Biochemist: The target is a DUF4327 domain-containing protein from Acaryochloris.

Its sequence is: MTPAVLHPMGKLQRQVQSLVNSQKLKPTDSLWKVGLLFPDKWSYLKDELIDFEFSMQDPIASFLEVETWEDE

The starting design, an 85-residue minibinder, is: SSKVIKLLKKNEKIINNIEKILDNGEKPSESDVSTVEEAINDVDAELNILMSGGSDSSETEKIIKALEAHRDIFEMMLDELKKRL

Folding the sequences together gives this model.
């Protein structure tokens, strides 16, 4: 049995989802907006998004649809 | 300082404007490119001041990280803008 490991991008997804739920972000906004909101995490965020083949122009909705960030 | 906060807010406005251009598929102008290039220079100048100023507070560290993130975002936007000219 493999123990669950919290992924930092999963935490970030929940923070972004909260902002969408409170209408401070739109699901159609681009991933550029996530960089603006979380500048202290940008270096890590950028690298992970590129590894998952996201473009910064992709909508936040696409980012929120990722169900797992761990090994596939 | 308030000067750094104004720079951070100015950068956010520039990023929001360029985001709209890129997301809407608009053709950028040479002025859009120049705006981003100048923003990078302004960030570099402020980073130099902050890193040489001797303040070792956690607030200063957060500001430096924000400016570094803005610089990275500007570089990526600059690449996209130049492709579309």
């Amino acid at each position: 049995m493999t123990p669950a490991v919290l992924h930092p991008m999963g935490k970030l997804q929940r923070q972004v989802q909260s902002l969408v739920n409170s209408q401070k972000l739109k699901p159609t906004d681009s991933l550029w907006k996530v960089g603006l909101l979380f500048p202290d995490k940008w270096s890590y965020l950028k690298d992970e998004l590129i590894d998952f083949e996201f473009s910064m122009q992709d909508p936040i909705a696409s980012f929120l649809e990722v169900e797992t960030w761990e090994d596939e | 300082s308030s000067k750094v906060i104004k720079l951070l807010k100015k950068n956010e406005k520039i990023i929001n404007n360029i985001e709209k251009i890129l997301d809407n598929g608009e053709k950028p102008s040479e002025s859009d490119v120049s705006t981003v290039e100048e923003a990078i220079n302004d960030v570099d100048a402020e980073l130099n001041i902050l890193m040489s100023g001797g303040s070792d507070s956690s607030e200063t560290e957060k500001i430096i990280k924000a400016l570094e993130a803005h610089r990275d975002i500007f570089e990526m936007m600059l690449d996209e803008l130049k492709k579309r000219l």

What is the site like?

Structural biologist: Target Trp32, Leu36, Pro39, Trp42 and Met56 offer a nonpolar surface, alongside polar Ser30, Lys33, Lys46 and Gln57. The binder meets it with helices 1 and 3. All structures and binding changes here are computed, and none has been checked by experiment.

Biochemist: The first trial puts I15V+A69M into the binder. What do the original residues touch?

Structural biologist: Ile15 in helix 1 rests against target Leu36, and Ala69 in helix 3 against target Pro39 and Trp42. Predicted binding is weaker with these replacements. No reliable bound structure emerges, but valine may give up nonpolar contact, or methionine may crowd a space suited to alanine.

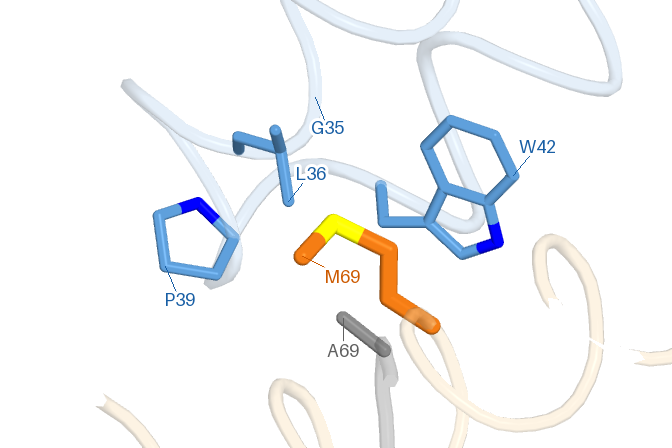
A69M near target Gly35, Leu36, Pro39 and Trp42, with the old side chain gray, the new one orange and target residues blue. Each close-up shows one of several predicted models, with close polar atoms joined by dashes; the text follows the consensus of the predictions, so the two can differ.

Biochemist: Back on the starting design, what about A66M+A69I?

Structural biologist: Both helix 3 alanines touch target Pro39, and Ala69 also meets Trp42. Computed binding goes down, and the binder's placement is uncertain. Both variants so far enlarge position 69, which suggests limited room, though neither isolates it.

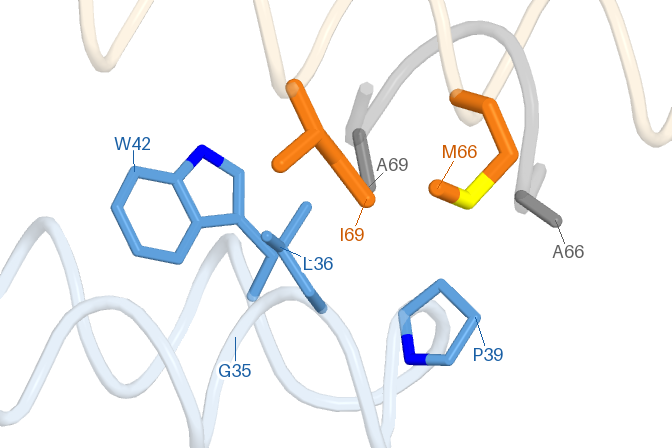
A66M+A69I beside target Gly35, Leu36, Pro39 and Trp42.

Biochemist: And E19F+D23L+M76Y?

Structural biologist: In helix 1, Glu19 hydrogen-bonds to target Ser30, touches Trp32 and forms a salt bridge with Lys33, while Asp23 grazes the site. Met76 in helix 3 contacts target Trp32, Trp42, Lys46 and Met56. This set is expected to reduce affinity. The new contacts are unclear, but phenylalanine cannot supply glutamate's polar bonds, which may contribute.

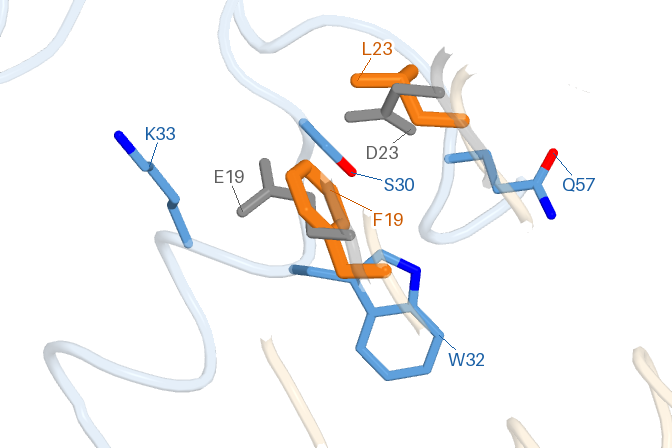
E19F+D23L with target Ser30, Trp32, Lys33 and Gln57.

Biochemist: What does L22Y do alone?

Structural biologist: Leu22 in helix 1 hydrogen-bonds through its backbone to target Gln57. The modelled interaction gets weaker, so the starting design remains the current lead. There is no dependable structure to inspect; perhaps the larger ring disturbs how that backbone sits.

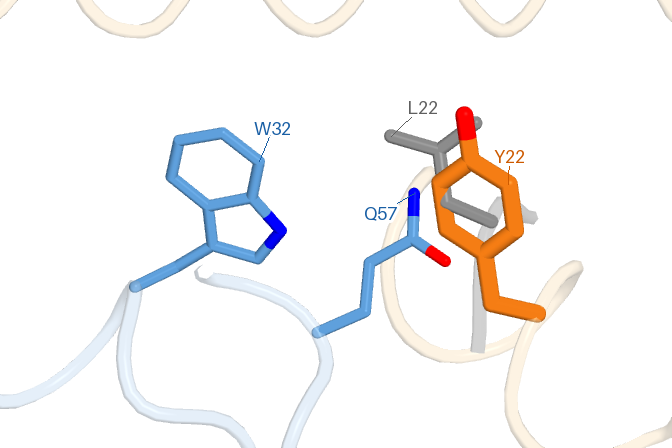
L22Y near target Trp32 and Gln57.

Biochemist: How does I15L+E19D+V36A fare?

Structural biologist: Ile15 touches target Leu36, Glu19 engages target Ser30, Trp32 and Lys33, and Val36 in helix 2 has no consistent target contact. Predicted binding is stronger, making this the current lead. Leu15 reaches both target Trp32 and Leu36. Asp19 loses the salt bridge but hydrogen-bonds to target Ser30 and Trp32. Binder Asn16 now touches target Trp32, and binder His70 and Ile73 meet target Leu36, while Ala69 leaves target Pro39. A closer fit around the tryptophan may explain the gain, but no single replacement can be credited.

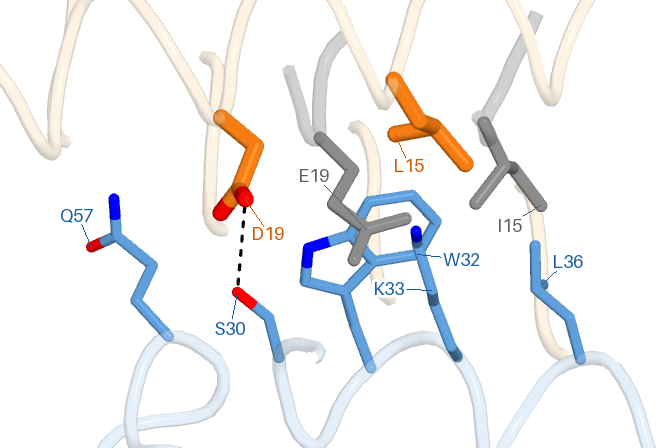
I15L+E19D with target Ser30, Trp32, Lys33, Leu36 and Gln57.

Biochemist: From there, what about K65V+D72Y+M77F, all in helix 3?

Structural biologist: Lys65 brushes target Pro39 and Asp40. Asp72 hydrogen-bonds to target Trp42 and pairs with Lys46, and Met77 lies against target Trp32 and Met56. Computed binding goes down. Val65 touches target Pro39, Tyr72 keeps its neighbours without the polar bonds, and Phe77 trades target Met56 for Gln57. Binder Ala66 and Met76 also lose target Pro39 and Trp42, respectively. Ring packing may be a poor substitute for aspartate's charge and hydrogen bonding.

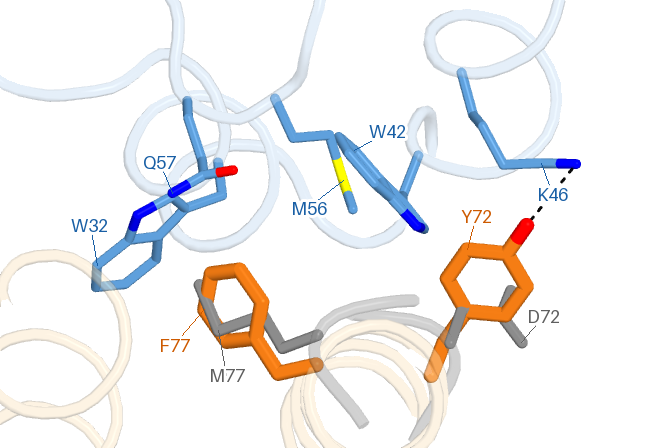
D72Y+M77F among target Trp32, Trp42, Lys46, Met56 and Gln57.

Biochemist: What happens with N16D+D19L+M77R?

Structural biologist: All three original residues touch target Trp32, with Asp19 hydrogen-bonding to it and to target Ser30. Predicted binding is far weaker, and the complex cannot be modelled with confidence. Losing those hydrogen bonds while putting charges beside a nonpolar surface is a plausible cause.

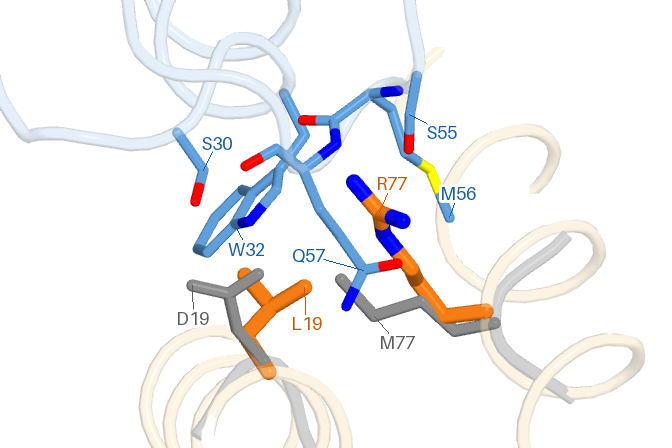
D19L+M77R, laid onto the earlier design's pose, with target Ser30, Trp32, Met56 and Gln57.

Biochemist: And D23R?

Structural biologist: In the current lead, Asp23 hydrogen-bonds to target Gln57. The replacement is expected to enhance affinity and is kept. Arg23 lies against Gln57 and hydrogen-bonds to target Ser30 and the Thr28 backbone, so its length and hydrogen-bond donors probably suit this loop. Binder Ala69, Ile73 and Met76 also gain target Pro39, Met56 and Lys46, respectively, while Met77 loses target Met56.

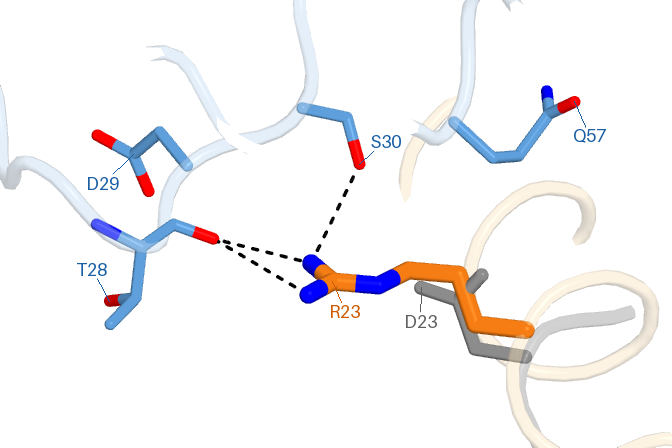
D23R beside target Thr28, Asp29, Ser30 and Gln57.

Biochemist: What comes of N16E, in helix 1?

Structural biologist: Asn16 leans on target Trp32. Computed binding is about the same, so the current lead stays. Glu16 keeps that contact and adds a salt bridge to target Lys33. The cost of pulling both charges from water may offset their attraction.

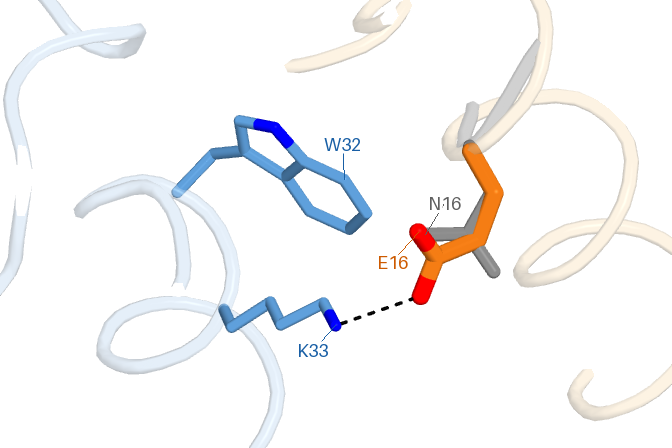
N16E with target Trp32 and Lys33.

Biochemist: And combined, as N16E+A66S?

Structural biologist: Asn16 touches target Trp32, while Ala66 only skims target Pro39. The modelled interaction is essentially unchanged, and neither replacement is kept. Glu16 and Ser66 reproduce the old contacts, this time without the salt bridge.

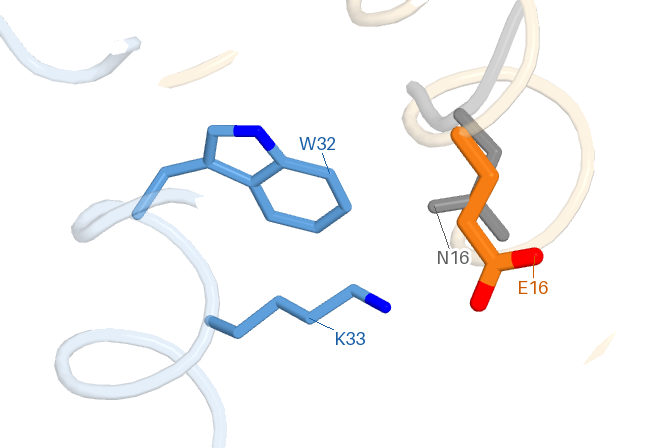
N16E, from the paired replacement, near target Trp32 and Lys33.

Biochemist: What about R23Y?

Structural biologist: Arg23 bonds to target Thr28 and Ser30 and rests on Gln57. With tyrosine, predicted binding is weaker. Tyr23 makes no lasting target contact, and binder Leu22 loses target Gln57 too. This suggests that the loop needs arginine's reach and hydrogen bonding more than simple bulk.

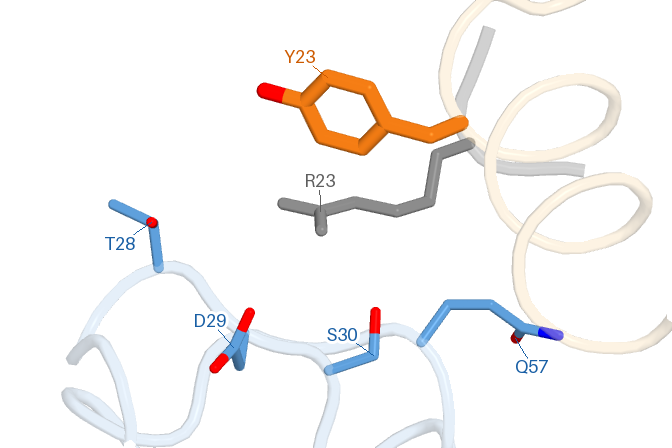
R23Y near target Thr28, Asp29, Ser30 and Gln57.

Biochemist: How about N16E+H70R?

Structural biologist: Asn16 contacts target Trp32, and His70 in helix 3 contacts target Leu36. Computed binding goes up, and both replacements join the current lead. Each keeps its partner. Arg23 adds a hydrogen bond to the target Gln57 backbone, Ile73 trades target Leu36 for Gly35, and Met76 reaches target Ile50. Since N16E alone is neutral, Arg70 probably makes the difference, at least alongside Glu16, perhaps by adjusting how the helices sit.

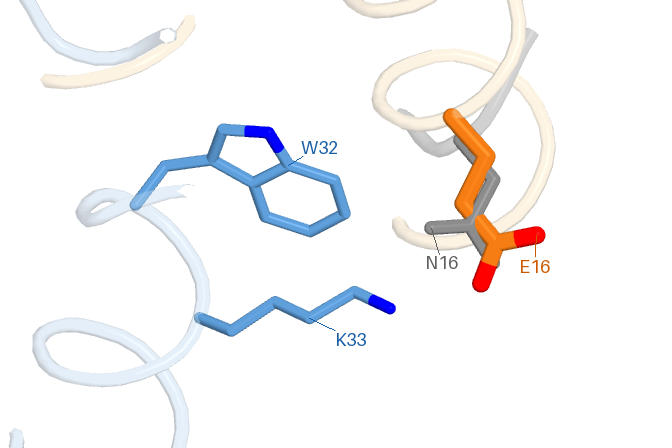
N16E, from N16E+H70R, beside target Trp32 and Lys33.

Biochemist: What does A66S do by itself?

Structural biologist: Ala66 still only grazes target Pro39. Predicted binding holds about level, so alanine stays. Ser66 is just as marginal, and its hydroxyl apparently finds nothing useful.

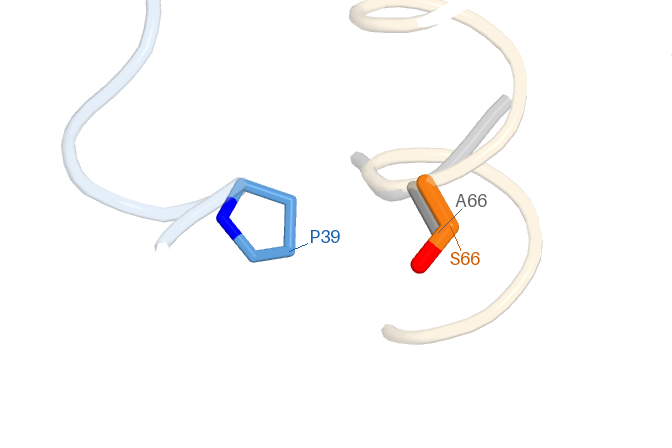
A66S near target Pro39.

Biochemist: And E80A?

Structural biologist: Glu80, late in helix 3, scarcely reaches target Gln57. Expected affinity hardly moves, and the current lead stands. Ala80 has no regular target contact, and Met76 loses target Ile50, suggesting that neither contact matters much.

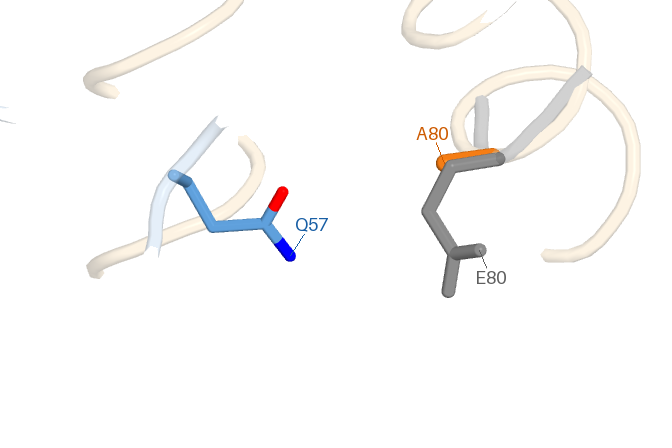
E80A near target Gln57.

Biochemist: What about D19V+D72W+M77W?

Structural biologist: Asp19 bonds to target Ser30 and Trp32, Asp72 to target Trp42 and Lys46, and Met77 touches target Trp32 and Met56. The modelled interaction gets much weaker, with no trustworthy bound arrangement. Removing both aspartates' polar bonds could be responsible, as could crowding by the new tryptophans.

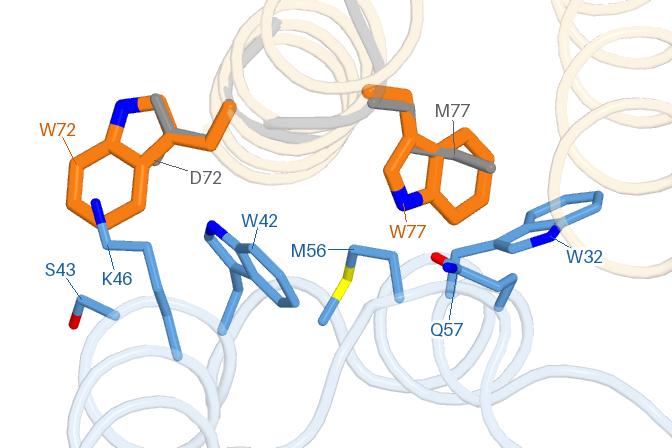
D72W+M77W, laid onto the earlier design's pose, with target Trp32, Trp42, Lys46, Met56 and Gln57.

Biochemist: How does L22F fare?

Structural biologist: Leu22 sits against target Gln57. Computed binding goes down. Phe22 keeps that contact, but Arg23 stops packing against target Gln57 and Met76 loses target Ile50. As with tyrosine, a rigid ring here may unsettle the surrounding fit.

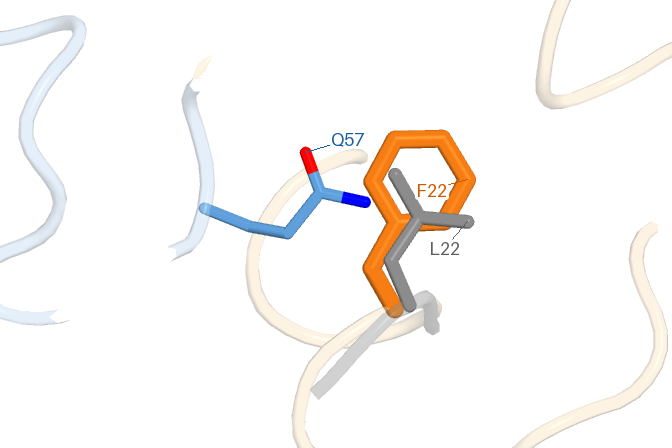
L22F beside target Gln57.

Biochemist: And N17R?

Structural biologist: Asn17 in helix 1 has no persistent contact with the target. The replacement is expected to enhance affinity and is kept. Arg17 has none either, so the contacts do not explain the result. Arginine's greater preference for helices is one possibility.

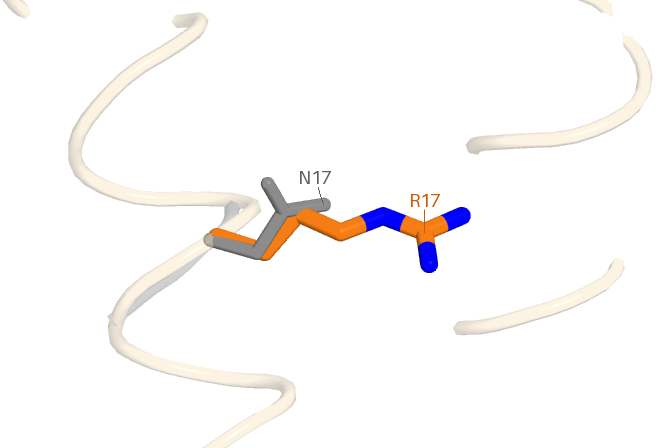
N17R, with no target residue close enough to be drawn.

Biochemist: Which design is best overall?

Structural biologist: The one carrying I15L+N16E+N17R+E19D+D23R+V36A+H70R. Its predicted binding is far stronger than the starting design's, and its interface is modelled with confidence.

Its sequence is: SSKVIKLLKKNEKILERIDKILRNGEKPSESDVSTAEEAINDVDAELNILMSGGSDSSETEKIIKALEARRDIFEMMLDELKKRL

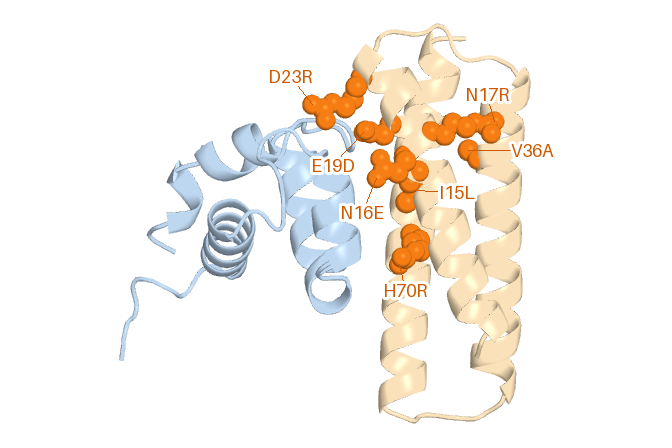
The final complex, with the target pale blue, the binder pale orange and side chains that differ from the start as orange spheres.

Biochemist: So what does this target want from a binder?

Structural biologist: The predictions favor nonpolar packing around target Trp32 and Trp42, with an aspartate hydrogen-bonded to each. Binder Asp19 links target Trp32 and Ser30, while binder Asp72 links target Trp42 and Lys46. The binder's Leu15, Ile73, Met76 and Met77 provide the packing, with a small Ala69 facing target Pro39. They also favor arginine at 23, reaching the target's Thr28 and Ser30 loop, at 70, against target Leu36 with binder Glu16 present, and at 17, off the interface.

They disfavor aromatic rings at binder position 22 and tyrosine at 23. Enlarging Ala69, swapping either aspartate for a hydrophobic residue, or putting rings at 76 or 77 also looks unfavorable, though that evidence comes only from combined replacements.